Scientist: The target is a barstar (barnase inhibitor) domain-containing protein from Eubacteriales: MKIGREELEDLKEGLEKLTHFIRVMEGVKLPDFYRYFDAMKNNINIFFYAGCEDIEDFFPILERDWKASHTMFIGVQNYDLRREHPDIDPTVCLYFARLLADVGKYFERGNVEFAKEY

The starting minibinder has 65 residues: MSSEEAREILKEIFKKLWKDGPDNEDVREEAKKRVKKLKEEYGKDDDLKILIKLLEEEIKLLEED

Where do they meet?

Colleague: On a mostly helical target surface. In binder helix 1, F14 and W18 cover target I46, F47, C52, F58 and I61, while R7 and K11 hydrogen-bond to target backbone. In helix 3, L51, L54 and L55 gather around target I46, and E58 hydrogen-bonds to target N43. All structures and outcomes here are computed, not measured, so real binding may differ.

Scientist: Does the candidate K19H+P22W make a weaker predicted binder?

Colleague: Not weaker, just about equivalent, so the start remains the incumbent. H19 hydrogen-bonds to target D57, which lysine only grazed, and loop residue 22 rests against target R64 either way.

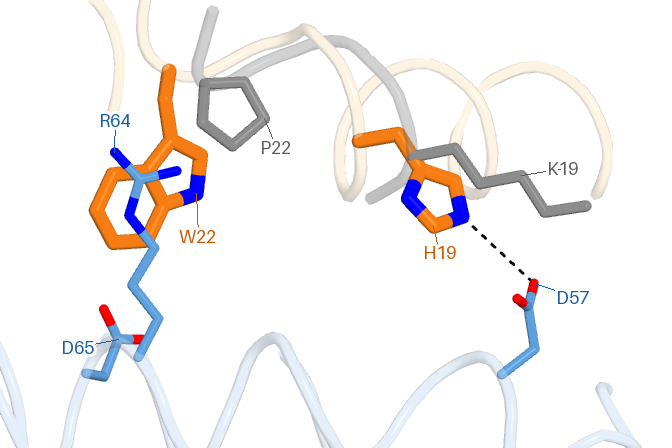
Binder replacements K19H+P22W, with old side chains gray, new ones orange, and target D57, R64 and D65 blue. Only one of the repeated predictions is pictured each time, with dashes for its possible hydrogen bonds; the text follows the consensus of the predictions, so the two can differ.

Scientist: Is F14L+L54A neutral for predicted binding?

Colleague: No, it's detrimental. The candidate has no reliable placement. Both replacements shrink side chains that touched target I46, so lost hydrophobic packing is plausible.

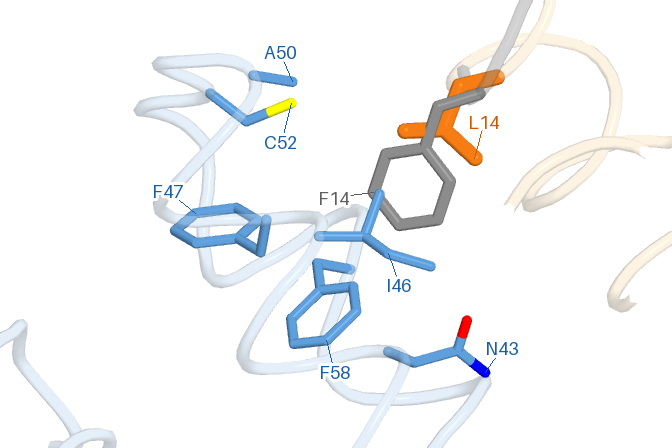
Binder F14L beside target I46, F47, C52 and F58.

Scientist: Would K11R+L55R+E64A be expected to bind better or worse than the incumbent?

Colleague: Worse, with an uncertain pose. Binder K11 lay along target A50, G51 and C52, and L55 touched target I46. A charge beside that isoleucine may be costly, but no replacement is isolated.

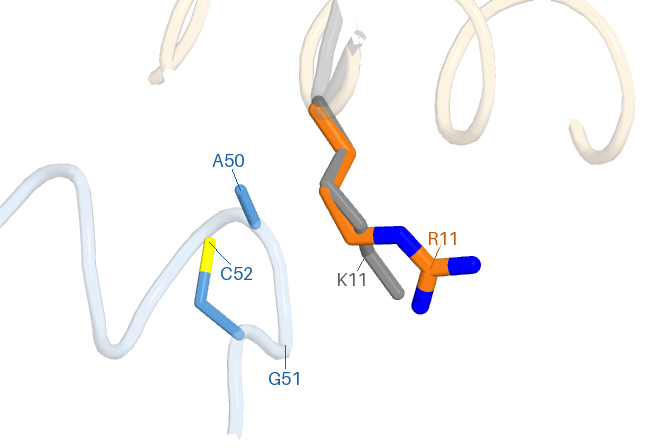
Binder K11R, overlaid on the earlier pose, near target A50, G51 and C52.

Scientist: If E58D+E64R were made, would it lose grip?

Colleague: No, its predicted grip stays about the same. The shorter D58 trades the hydrogen bond to target N43 for contact with target I46. Binder R64 meets the like-charged target R35, without apparent net cost.

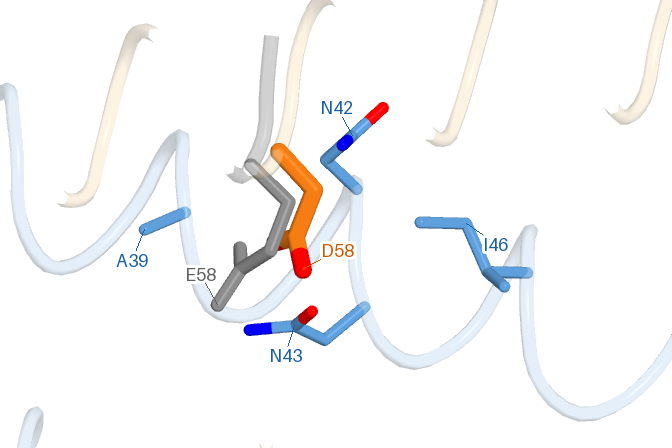
Binder E58D near target N43 and I46.

Scientist: Does I50N+L54N+D65R weaken the binder?

Colleague: It's predicted to be far stronger, in fact, and becomes the incumbent. N50 stays against target Y49. N54 keeps the backbone hydrogen bond to target N42 and shifts its packing from target N45 to Y49, while binder R65 approaches the like-charged target R64. Polar side chains may suit this asparagine-rich edge, though the contacts don't single out a cause.

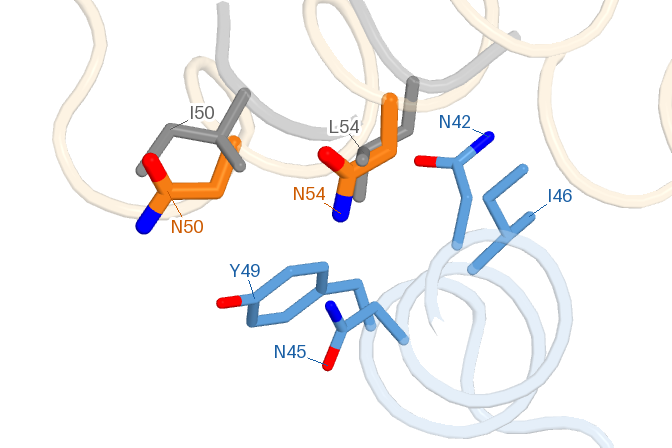
Binder I50N+L54N beside target N42, N45, I46 and Y49.

Scientist: Is R7Y a neutral replacement?

Colleague: No, it's predicted to be highly detrimental. Arginine touched target A50 and hydrogen-bonded to the backbone of target Y49. Tyrosine probably cannot reproduce that flexible reach, although the candidate's placement is unresolved.

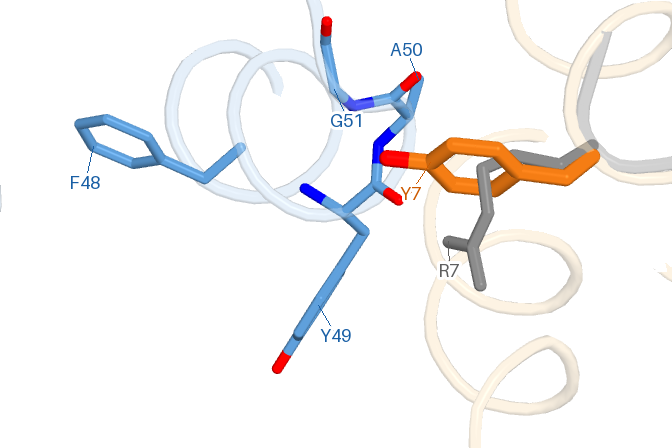
Binder R7Y, overlaid on the earlier pose, near target Y49 and A50.

Scientist: Would K15L+N54V+R65H bind better or worse?

Colleague: Far worse in the prediction, with no dependable pose. Leucine cannot keep binder K15's salt bridge to target D54, and branched valine may fit poorly beside target N42. Any of the three could contribute.

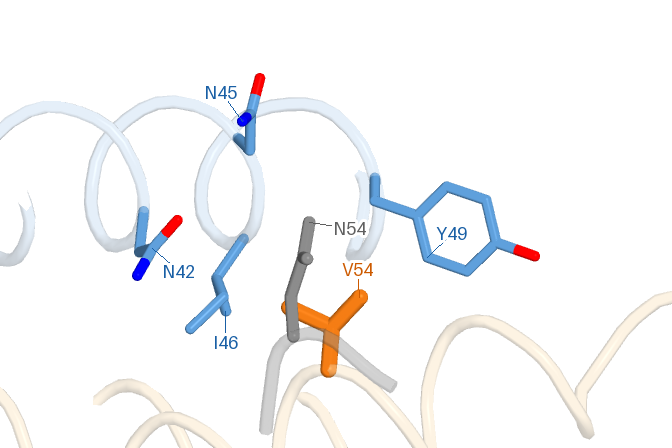
Binder N54V near target N42, I46 and Y49.

Scientist: Would N54M+L61G lose grip?

Colleague: Yes, its modelled grip loosens. M54 still packs against the target but loses the backbone bond to target N42, and G61 lets go of target A39. Glycine may also destabilize helix 3. A new hydrogen bond from binder N50 to target Y49 apparently doesn't compensate.

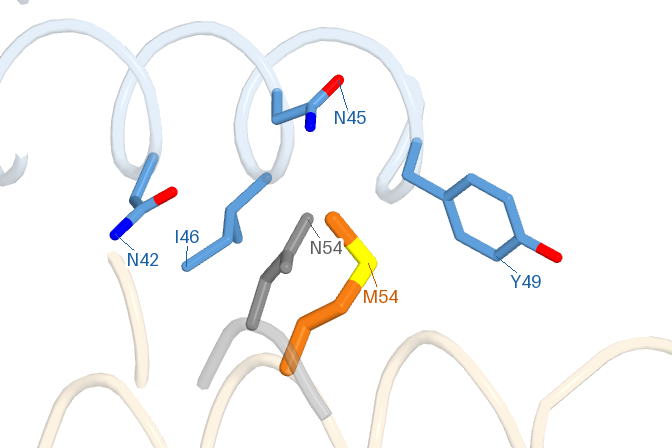
Binder N54M beside target N45, I46 and Y49.

Scientist: Can you tell me whether F14W+L51D+E64K makes a weaker binder?

Colleague: Yes, a far weaker one is predicted, and its position is uncertain. Binder L51 nestled among target I46, Y49 and A50, where burying an aspartate could be expensive, though the other replacements confound that reading.

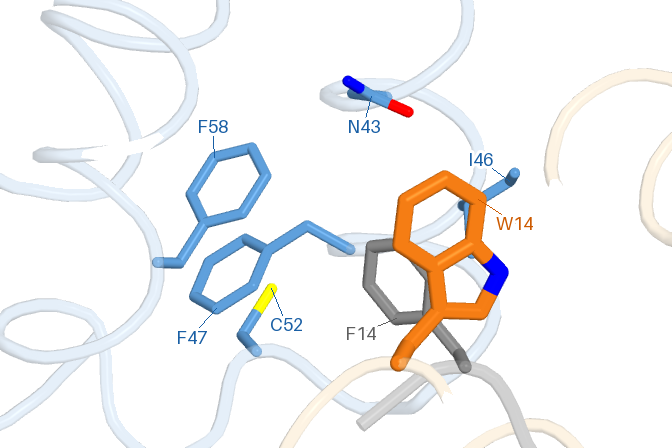
Binder F14W near target I46, F47 and F58.

Scientist: Is F14L+W18V neutral as far as binding goes?

Colleague: No, predicted binding suffers greatly. The new contacts can't be trusted, but the two lost rings covered target I46, F47, C52, F58 and I61. Smaller side chains probably leave that hydrophobic patch underfilled.

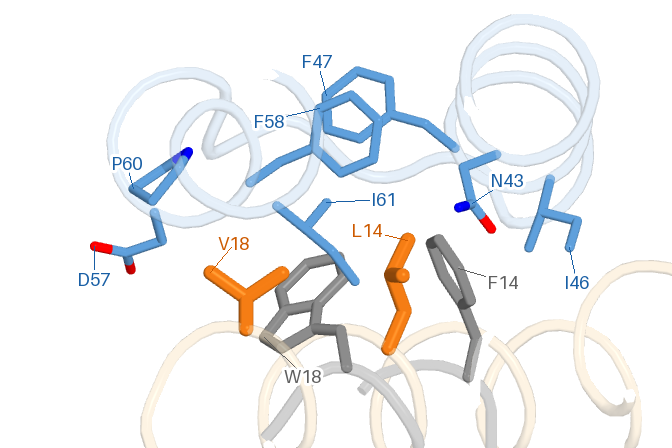
Binder F14L+W18V beside target I46, F47, F58 and I61.

Scientist: Would N54S+L61N bind better or worse than the incumbent?

Colleague: Far better, as computed, so both replacements carry forward. S54 keeps the backbone bond to target N42 and adds another hydrogen bond to it, a pairing that suits a small hydroxyl. N61 only brushes target A39, where leucine packed, and binder W18 gains contact with target D57. The credit can't be divided.

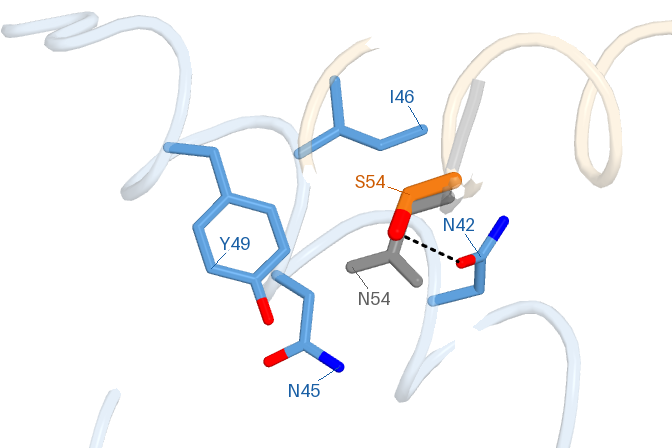
Binder N54S beside target N42, I46 and Y49.

Scientist: If K11I+F14H were made, would its grip loosen?

Colleague: Yes, it's expected to loosen greatly. I11 loses the backbone bond to target G51. H14 hydrogen-bonds to target N43 but gives up target F47, C52 and F58, suggesting helix 1 is less well anchored.

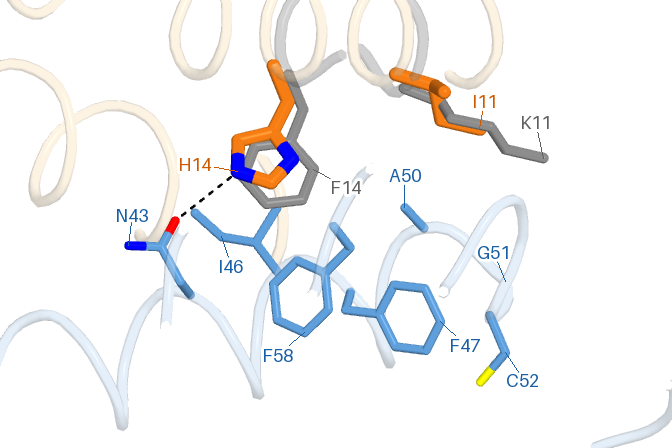
Binder K11I+F14H near target N43, F47, G51, C52 and F58.

Scientist: Does S54L+L62N weaken predicted binding?

Colleague: No, it's roughly equivalent, and the incumbent stays. L54 exchanges the hydrogen bonds to target N42 for packing against target N42 and N45, which may compensate. Binder position 62 hardly reaches target R64 either way.

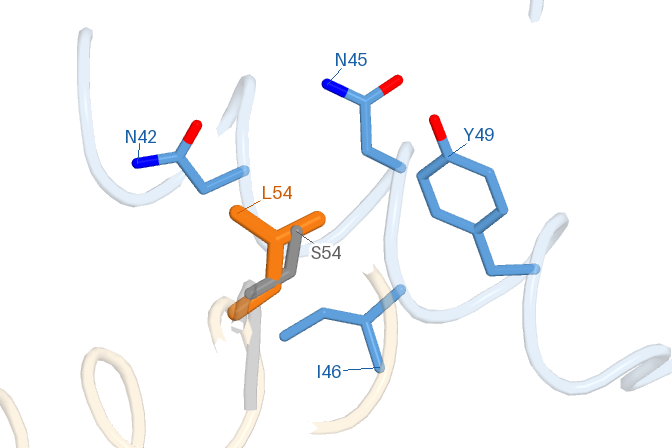
Binder S54L beside target N42, N45, I46 and Y49.

Scientist: Is E57M+E58R neutral?

Colleague: No, it's strongly detrimental in the prediction. M57 removes a negative charge near target D38, and R58 still bonds to target N43. However, binder S54 loses a hydrogen bond to target N42, and binder R65 loses its salt bridge to target D65, so helix 3 may sit less well.

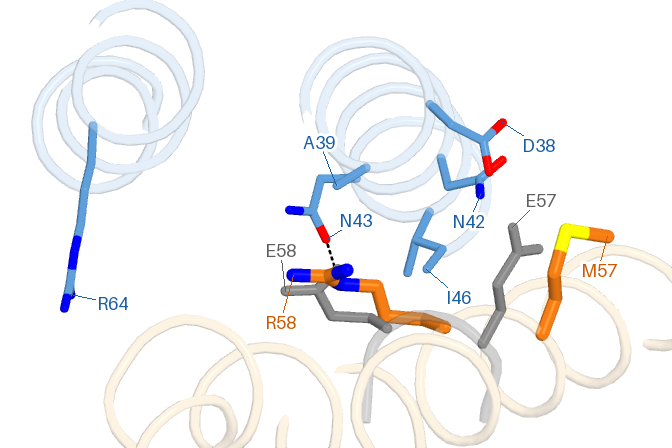
Binder E57M+E58R near target D38, N42, N43 and R64.

Scientist: Would L55F+E58N+E64D bind better or worse?

Colleague: Far worse, as modelled. The replaced positions keep most contacts and explain little. Elsewhere, binder S54 loses target Y49 and a hydrogen bond to target N42, and binder W18 leaves target D57, hinting at a shifted fit.

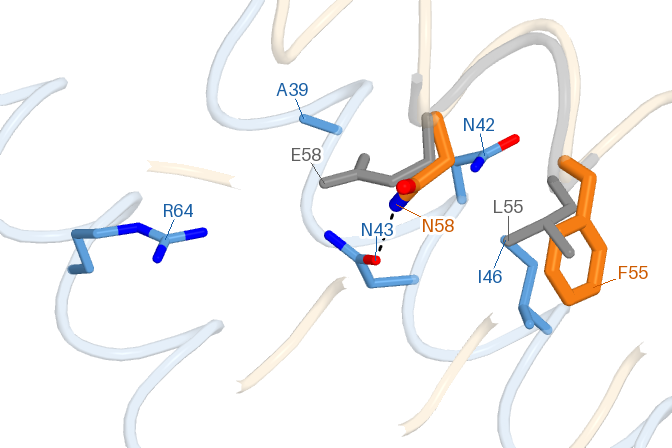
Binder L55F+E58N near target N42, N43 and I46.

Scientist: Would F14Y+E58F lose grip?

Colleague: No, its computed grip is about unchanged, so neither is kept. F58 drops the hydrogen bond to target N43 and reaches target I61, while Y14 bonds to that asparagine's side chain and backbone. One position may be taking over the other's polar role.

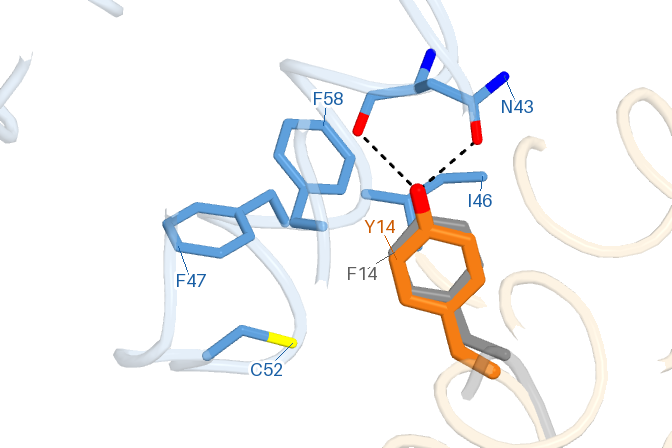
Binder F14Y beside target N43, I46, C52 and F58.

Scientist: Does F14W alone make a weaker binder?

Colleague: It's predicted to be stronger, in fact, and becomes the incumbent. Tryptophan keeps the packing against target I46, F47, C52 and F58, and its ring NH can supply the new hydrogen bond to target N43. Binder W18 gains a backbone bond to target R64, while L55 leaves target I46. The earlier loss with F14W+L51D+E64K therefore probably reflects the companion replacements or the different background.

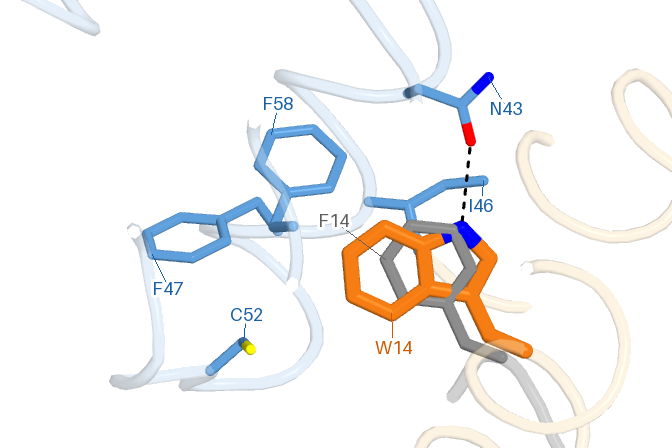
Binder F14W beside target N43, I46, F47, C52 and F58.

Scientist: Is S54K neutral for predicted binding?

Colleague: No, it's very detrimental. Lysine keeps the backbone bond to target N42 but loses serine's additional one, and binder E57 also leaves that residue. Since leucine was tolerated without either bond, charge beside target I46 and Y49 seems a likelier problem than size.

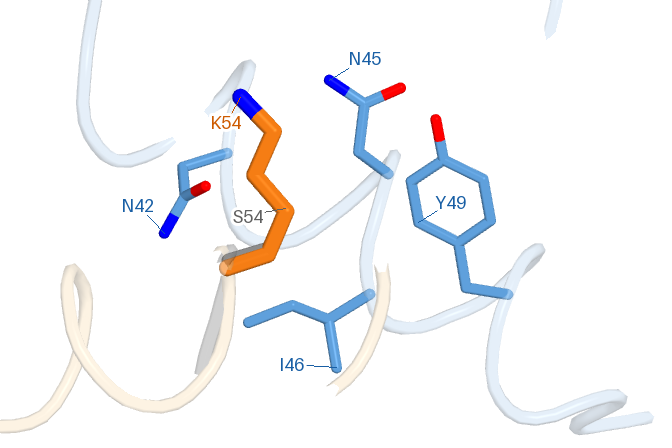
Binder S54K beside target N42, I46 and Y49.

Scientist: Would W14K bind better or worse than the incumbent?

Colleague: Neither; it's predicted to be about the same, so tryptophan stays. K14 abandons target F47, C52 and F58 for a salt bridge with target D54 and a bond to target E53's backbone. Binder K11 pairs with target E53, and W18 bonds to target N43. These polar contacts may offset the lost packing.

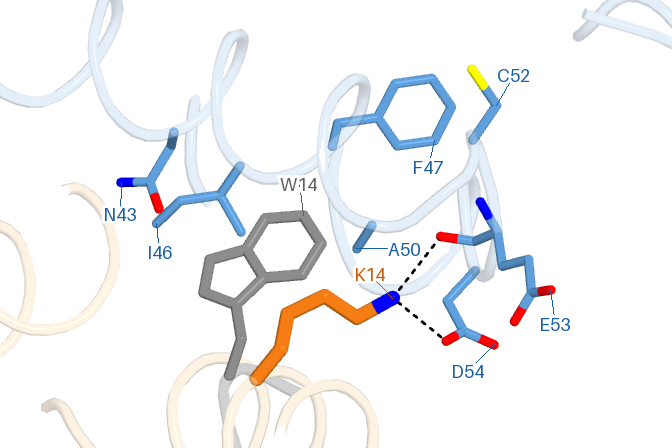
Binder W14K near target I46, E53 and D54.

Scientist: Which candidate ranks best overall?

Colleague: The one carrying F14W+I50N+L54S+L61N+D65R. It has a confidently modelled interface and is predicted to bind far better than the start: MSSEEAREILKEIWKKLWKDGPDNEDVREEAKKRVKKLKEEYGKDDDLKNLIKSLEEEIKNLEER

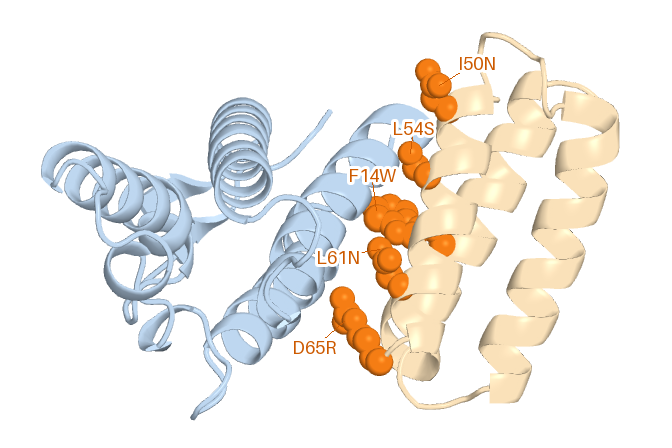
The final complex, with the target pale blue, the binder pale orange and side chains differing from the start as orange spheres.

Scientist: So what does this target want from a binder?

Colleague: On helix 1, the predictions favor arginine at 7 and tryptophan at 14, which combines hydrophobic cover with a bond to target N43, although lysine there does comparably through the target's acidic loop. Keeping K11, K15 and W18 also looks sensible, on evidence from combined replacements.

On helix 3, they favor hydrophobic L51 against target I46, and an uncharged residue at 54, such as serine or leucine, beside target N42. E58 supplies a partner for target N43, while N50, N61 and the terminal R65 are supported only in combinations. They disfavor tyrosine at 7, lysine at 54, shrinking 14 and 18 together and, less certainly, charges at 51 or 55.